# Editing a minibinder against cytokinin riboside 5'-monophosphate phosphoribohydrolase

The target is a bacterial cytokinin riboside 5'-monophosphate phosphoribohydrolase.

Target sequence: MKRICVFCGSSPGVNPAYRDAAEGLGRLLAREGIGLVYGGASVGLMGAVAGAALAAGGEVIGVIPRSLEAKEIAHPGLSALHVVGTMHERKALMAELADGFVALPGGMGTFDEFFEVVTWAQLGIHAKPCGLLNVAGYYDRLTAFLDHAVAEGFVKGELREMIVVEERPEGLLERFRAYRSPVAEKWLDLGGV

Starting binder sequence: HETRFERAVRINSKAFFRYKIKYGDRISDLEALTLALEEVLASGALDPEEVRKMQIQFGLIKN

Predicted complex (target, then binder):
């Protein structure tokens, strides 16, 4: 596992635990020799995770759309910054560069990015782990709603189980390192059908 | 070592994201997946019938 992509809020949120977790994740990735791929911004939790990874000597790669470059204020001192033409190119390049995906707390942009990579995994397009870092219960209600969607027949149980949910970054990374993708088994089953 | 199915997933994934990066919003996920499975076929990682079954399962061609 060479790089992990992190999606998170451009704001710090109201609970200081969110920033603490973002910084803790950034330090953990750097300590483990795992590169960080993220949106390239210097604000909010995005700035916190990137800043902590850089301060710990980690590789940090940003991907920023040209149209948002001034607004998001690209982080100074990134290991690399990719400027792309569109948000679609941003998401695709971030996904291509990473070996796994983590959502820290965030808003609608975080949810959009995270569920796109989850949907790509569900379609069998990649076999990379996707996880929520459930800081201070932030994702409790989202996971409860996904379980409800399984019970109501809109989400398959096996697809829901593809989403790793952990409270601590060390546990999340442990789950990622042990991850066996059902995507490879889906392709294998075609050989047997 | 990588199985032939793991190789096929890797080739498919790399090709899919290459098309999405190149074309952005001008290509749908299904269009990119169509092109990616053609590269899997050309690679020889799966035989033509296995690729055809995958194309049918993803709804890219009819049974």
């Amino acid at each position: 596992m060479k790089r992990i992509c992190v999606f998170c809020g451009s704001s710090p949120g109201v609970n200081p635990a969110y920033r603490d977790a973002a910084e803790g994740l950034g330090r953990l990735l750097a300590r483990e020799g795992i590169g960080l791929v993220y949106g390239g911004a210097s604000v909010g939790l995005m700035g916190a995770v990137a800043g902590a990874a850089l301060a710990a000597g980690g590789e940090v790669i940003g991907v920023i759309p040209r149209s948002l470059e001034a607004k998001e204020i690209a982080h100074p001192g990134l290991s690399a910054l990719h400027v792309v033409g569109t948000m679609h190119e941003r998401k695709a390049l971030m996904a291509e560069l990473a070996d796994g995906f983590v959502a820290l707390p965030g808003g609608m942009g975080t949810f959009d990015e995270f569920f796109e990579v989850v949907t790509w995994a569900q379609l069998g397009i990649h076999a990379k782990p996707c996880g929520l870092l459930n800081v201070a219960g932030y994702y409790d209600r989202l996971t409860a709603f996904l379980d409800h969607a399984v019970a109501e027949g809109f989400v398959k149980g096996e697809l829901r189980e593809m989403i790793v949910v952990e409270e601590r970054p060390e546990g999340l990374l442990e789950r990622f390192r042990a991850y066996r993708s059902p995507v490879a088994e889906k392709w294998l089953d075609l050989g047997g059908v | 070592h990588e199985t032939r199915f793991e190789r096929a997933v890797r080739i498919n994934s790399k090709a899919f994201f290459r098309y999405k990066i190149k074309y952005g919003d001008r290509i749908s996920d299904l269009e990119a997946l169509t092109l990616a499975l053609e590269e899997v076929l050309a690679s020889g990682a799966l035989d033509p019938e296995e690729v055809r079954k995958m194309q049918i399962q993803f709804g890219l061609i009819k049974n």

All structures and binding outcomes here are computed predictions, not laboratory measurements.

## Helix 1 and its neighbours

What does I21E do in the binder's first helix? It is predicted to be deleterious. I21 lies against target A92, L93 and E96, whereas the edited binder cannot be placed reliably. Glutamate probably suits neither the nonpolar side chains there nor the negative charge of E96.

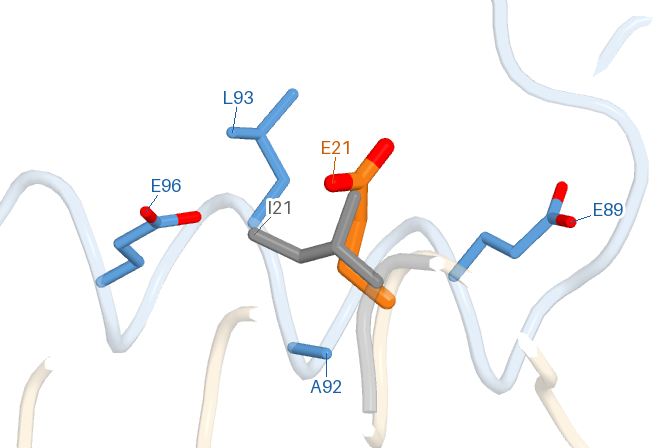
I21E near target E89, A92, L93 and E96, with the old side chain in gray, the new one in orange and target residues in blue. The close-ups each come from a single predicted structure, whose polar contacts are dashed; the text goes by what most predictions agree on, which may be fewer bonds.

How do V9M and S13K in helix 1 fare together with M54Y in helix 3? The design is predicted to bind far more tightly and becomes the parent sequence, the one on which edits are built. Y54 keeps methionine's contacts with target W187 and L190 and adds a hydrogen bond to the target backbone at L123. K13 trades a hydrogen bond to the backbone of target I125 for a salt bridge with target E96, although it sits near the target's positive K128. M9 holds target W187 but loses V183. Tyrosine's ability to both pack and hydrogen bond may help, but no single edit can be credited.

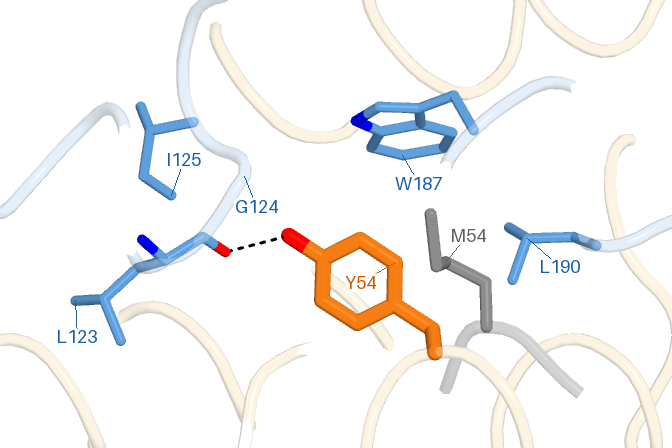
M54Y among target L123, G124, I125, W187 and L190.

What follows when K20E reverses a charge in helix 1? The modelled interaction gets much weaker. Both lysine and glutamate only graze target H88, so the contacts do not explain the loss.

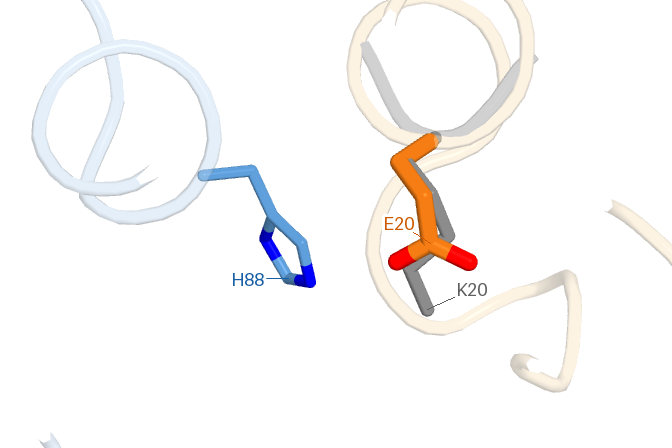
K20E beside target H88.

And if K20Y puts a ring at that position? This edit is predicted to be neutral, and the parent sequence keeps K20. Tyrosine reaches target H88, A92, E116 and W120 and hydrogen bonds to E116. Meanwhile, binder D25 loses its hydrogen bond to target H88, and binder F5 leaves target L190. The gains and losses may cancel.

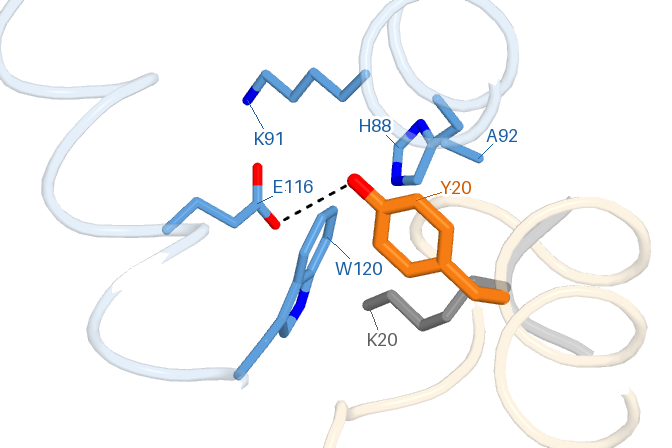
K20Y with target H88, K91, A92, E116 and W120.

## The nonpolar face around target W120, L123 and I125

What comes of F16Y, L33I and E50N, an edit in each helix? Predicted binding is much weaker. In the parent sequence, F16 rests on target W120 and I125, L33 meets target L123 and I125, and E50 hardly reaches the target. The design has no dependable pose. An added hydroxyl or altered branching could disturb this nonpolar patch, but the effects cannot be separated.

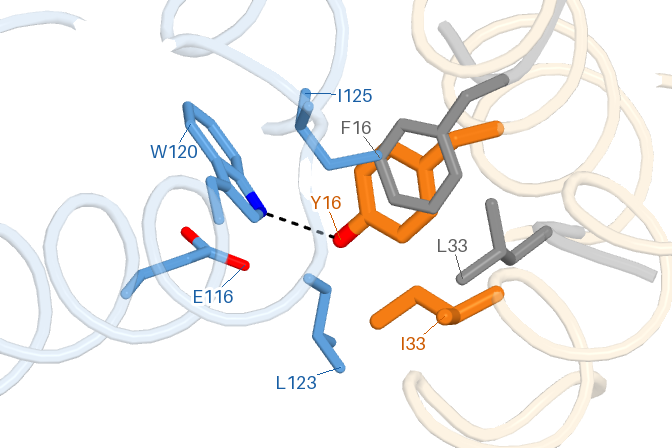
F16Y and L33I near target E116, W120, L123 and I125.

How does the binder respond to F5M, D29E and F58V, again spread over its three helices? Together they are predicted to be strongly deleterious. F58 spans target L123, G124, V183 and K186, while valine reaches only L123. M5 keeps target L190 but loses G191, and E29 makes the same contacts as aspartate. Losing the broad ring at 58 is a plausible cause, though it is not isolated here.

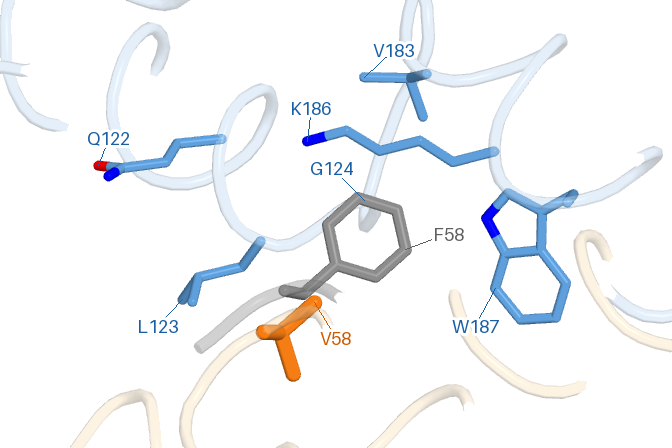
F58V with target L123, G124, V183, K186 and W187.

What about R4L and F17D in helix 1, with G24R in the following loop? The modelled interaction weakens sharply, and no reliable placement emerges. Binder R4 and G24 only skim the target, but F17 sits against target A92, W120 and I125. Putting a charge into that nonpolar site is the likeliest of the possible culprits.

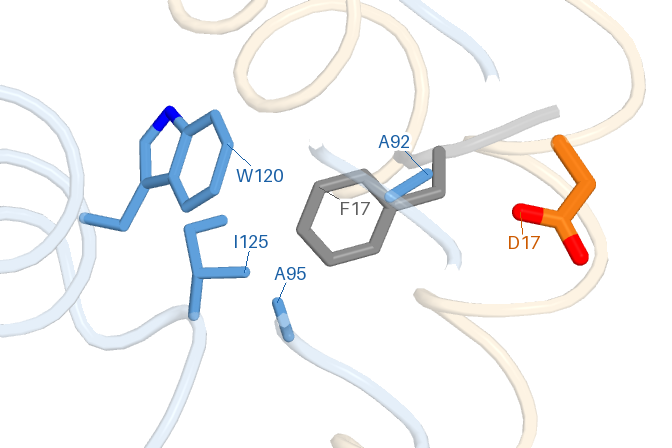
F17D laid onto the earlier design's pose, near target A92, A95, W120 and I125.

Where do F16N, L33Y and L60M lead? This design is predicted to bind far more weakly, and its pose is uncertain. Binder F16 and L33 together cover target W120, L123 and I125, while L60, in the binder's tail, just brushes L123. Small, polar asparagine may leave a gap and tyrosine may crowd its site, though neither is tested alone.

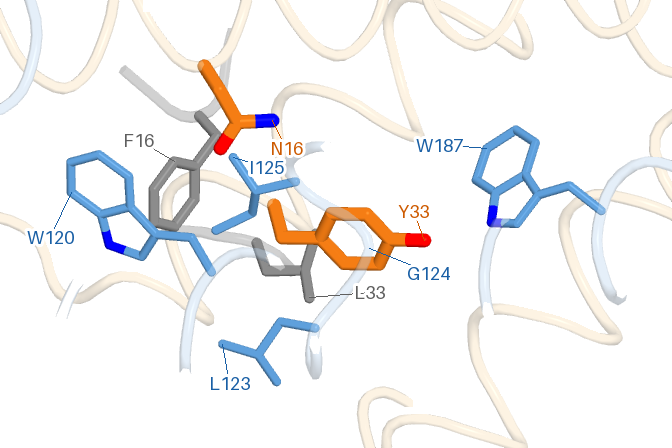
L33Y and F16N among target W120, L123, G124, I125 and W187.

What is the effect of combining M9G, F17Y and F58L? Predicted binding falls steeply, leaving no trustworthy pose. Each edit replaces a packing residue: M9 on target W187, F17 on target A92, W120 and I125, and F58 on the patch around target L123 and V183. Glycine can also destabilize a helix, but the blame cannot be divided.

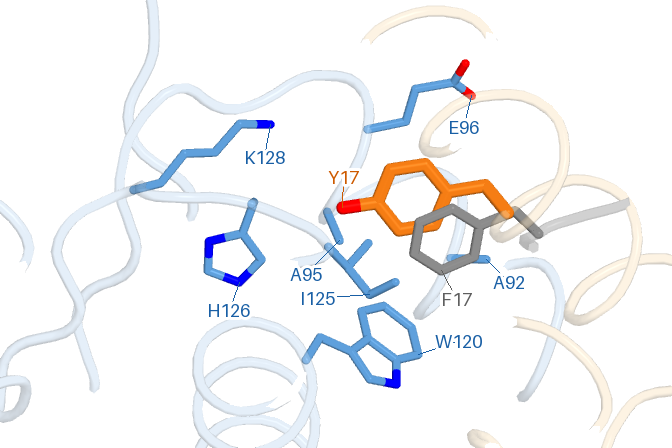
F17Y near target A92, A95, E96, W120 and I125.

## Helix 3, the tail and helix 2

What does F58T do on its own in helix 3? It is predicted to be strongly deleterious. Threonine scarcely reaches target L123 and gives up the ring's contacts with target G124, V183 and K186. Binder L46 also loses target L190. This single edit suggests that position 58 needs a large nonpolar side chain to bridge these stretches of the target.

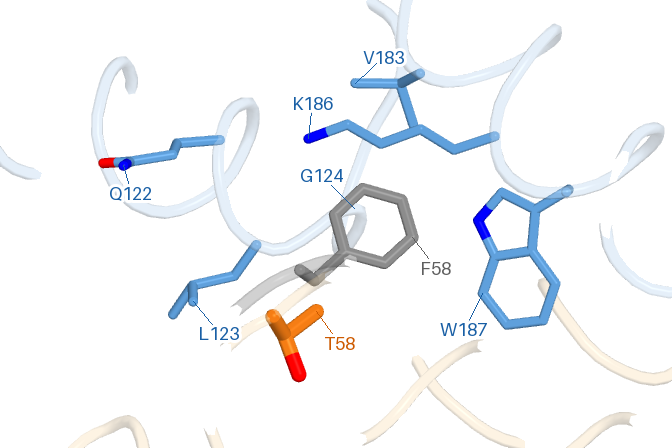
F58T with target L123, G124, V183, K186 and W187.

How does K53M fare in the same helix? The modelled interaction gets stronger, and M53 joins the parent sequence. K53 hydrogen bonds to the backbone of target D189 and leans on L190, whereas methionine only brushes L190. Elsewhere, binder Y54 gains a hydrogen bond to the backbone of target G124. The benefit may therefore be indirect, since the contacts at 53 do not account for it.

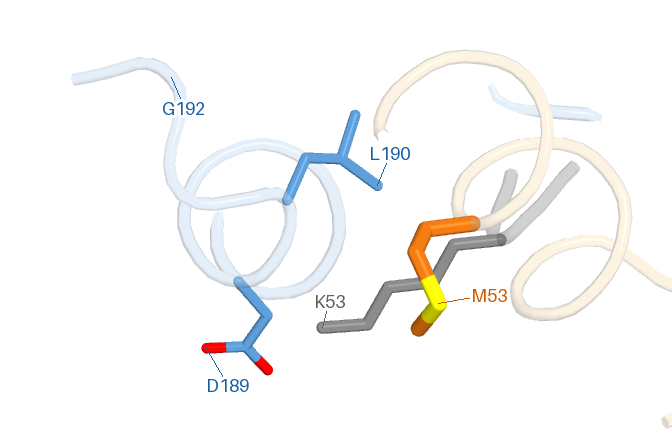
K53M beside target D189, L190 and G192.

What happens when L60E adds a charge to the tail? The design is predicted to bind much more weakly. Leucine lightly touches target L123, while glutamate forms a salt bridge with target K186 but also approaches the target's negative E158. The pose shifts, and binder M9 and N12 lose target W187 as binder F5 and A8 gain contacts. The salt bridge apparently cannot pay for the accompanying changes.

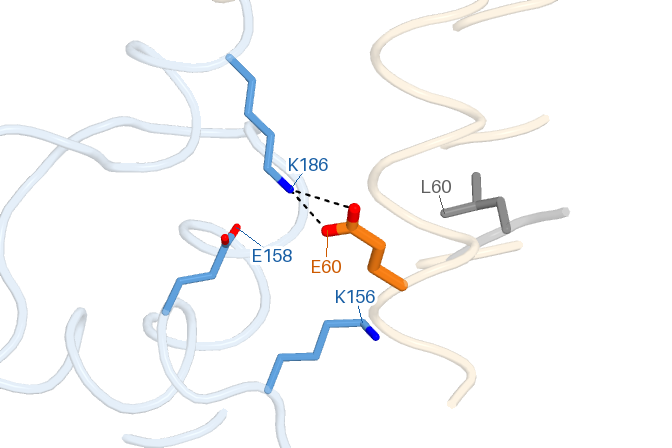
L60E near target K156, E158 and K186, with the old binder laid onto the new pose.

What does L41S change in helix 2? Predicted binding becomes far weaker. Neither side chain makes lasting contact with the target, so the interface offers no clear explanation. Leucine may support the binder's own fold in a way that small, polar serine cannot.

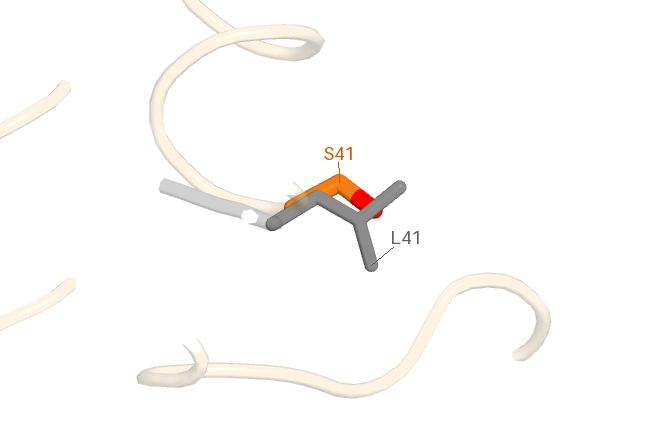
L41S, with no target residue close enough to be drawn.

## Charged sites and the packing beside them

How does the charge reversal K13E play out in helix 1? It is predicted to be beneficial and is carried into the parent sequence. K13 sits near the like charge of target K128, and glutamate turns that pairing into a salt bridge, which probably drives the gain. Other contacts adjust too: binder A8, M9 and F17 pick up target W187, A184 and E96, respectively, while binder D25 loses its hydrogen bond to target H88.

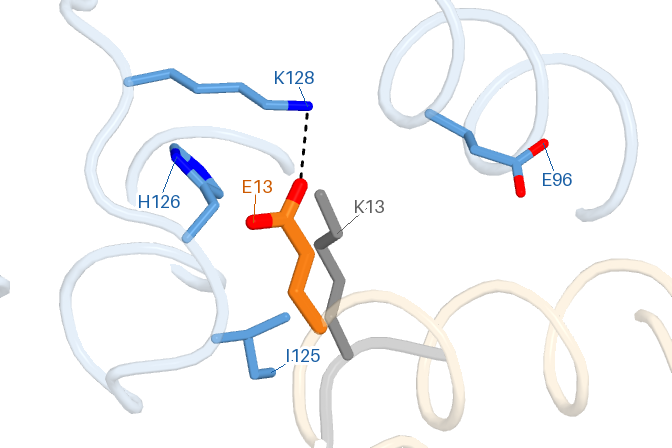
K13E with target E96, I125, H126 and K128.

What results from D25A in the loop, D29M in helix 2 and F58A in helix 3? The modelled interaction gets much weaker. A25 still meets target H88. M29 lies against target W120 and L123 but lacks aspartate's hydrogen bond to W120. A58 loses nearly all of the ring's packing, including target V183, K186 and W187. That echoes F58T, although the other edits may contribute.

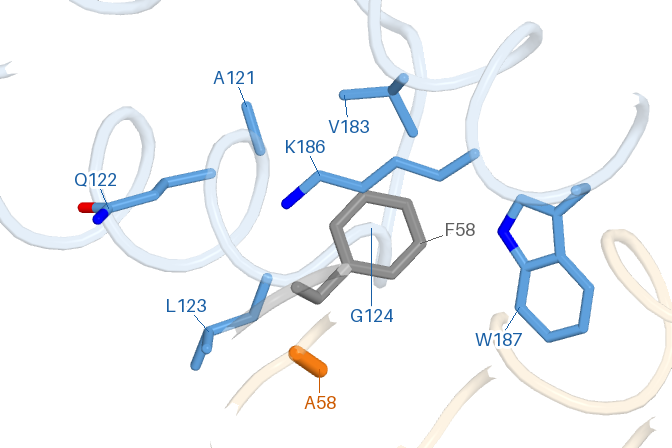
F58A with target L123, G124, V183, K186 and W187.

How does L60E behave now that the parent sequence carries E13? It is again predicted to be deleterious, though less severely. This time glutamate, like leucine, merely grazes target L123, and binder Y54 loses its packing against target G124. Both designs favor leucine over glutamate here, without a shared contact change to explain why.

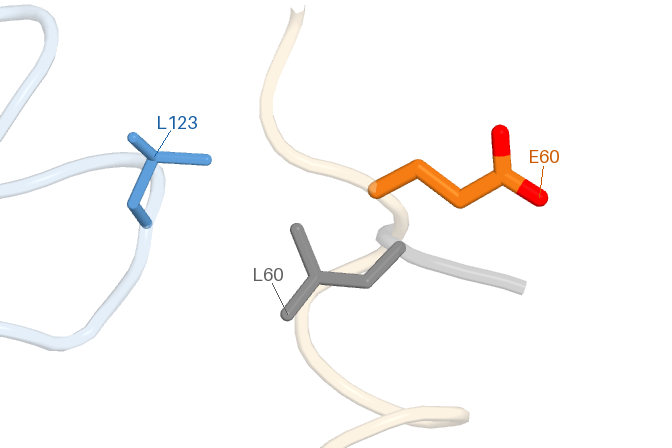
L60E beside target L123.

And what does I21E do in this parent sequence? The design is predicted to bind far more weakly. Isoleucine's packing against target A92, L93 and E96 gives way to a negative charge close to E96, and binder F17 loses E96 as well. Lost packing and charge repulsion would explain both designs with this edit.

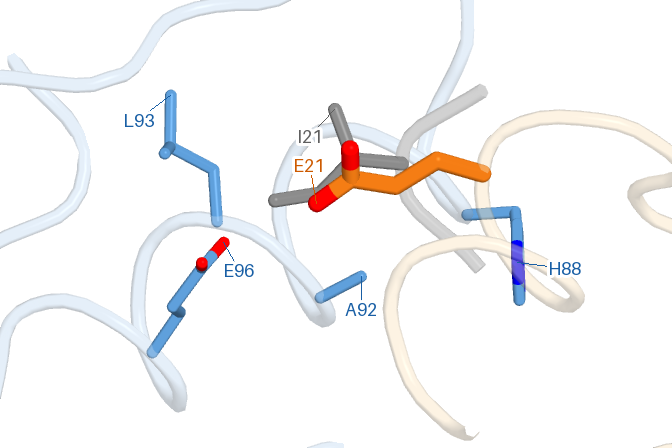
I21E near target H88, A92, L93 and E96.

What if E13D shortens the acidic side chain in helix 1? The edit is predicted to be strongly deleterious. Aspartate keeps the salt bridge with target K128, so the contacts leave the result unexplained. The shorter reach, or aspartate's poorer fit in helices, may matter.

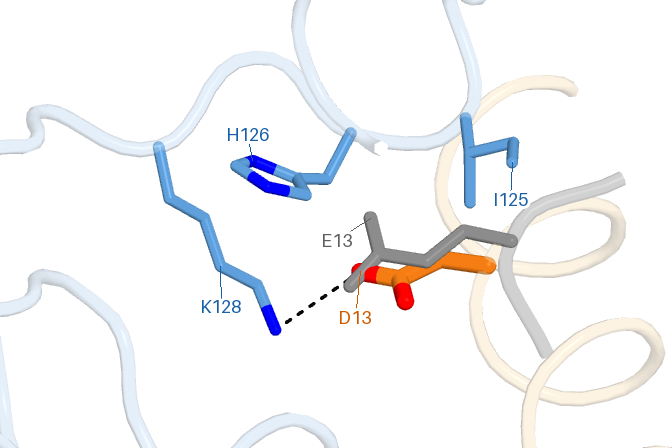
E13D with target I125, H126 and K128.

## The whole interface

The best design carries V9M, S13E, K53M and M54Y relative to the start. It is predicted to bind far more tightly than the starting binder, and its interface is modelled with confidence.

Final binder sequence: HETRFERAMRINEKAFFRYKIKYGDRISDLEALTLALEEVLASGALDPEEVRMYQIQFGLIKN

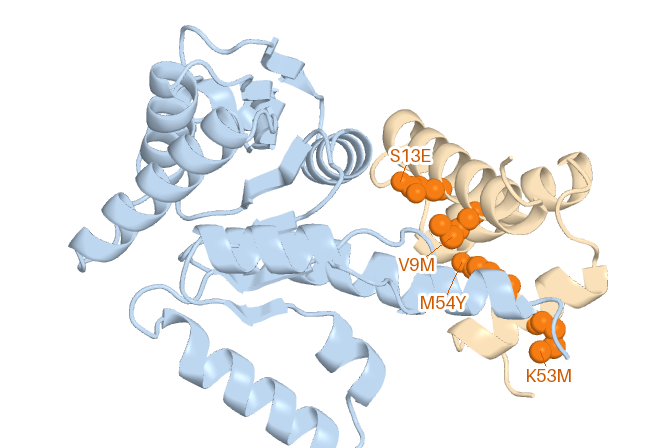
The final complex, with the target in pale blue, the binder in pale orange and side chains that differ from the start as orange spheres.

The predictions favor a binder with a broad nonpolar face. On helix 1, F16 and F17 cover target W120 and I125, I21 meets target A92 and L93, and F5, A8, M9 and N12 line the target helix around W187. On helix 3, the large ring of F58 links the target's L123 region to V183 and W187, while Y54 combines packing with a hydrogen bond to the target backbone. Methionine is preferred to lysine at binder position 53. Single edits support I21, M53 and F58, whereas M9, F16, F17 and Y54 are tested only in combinations.

Among polar contacts, the predictions favor glutamate at binder position 13, facing target K128, over both lysine and aspartate. The best design also keeps the hydrogen bond from binder D29 to target W120. The predictions argue against shrinking binder F58, placing glutamate at binder positions 20, 21 or 60, and replacing binder L41 with serine, even though that leucine has no steady contact with the target.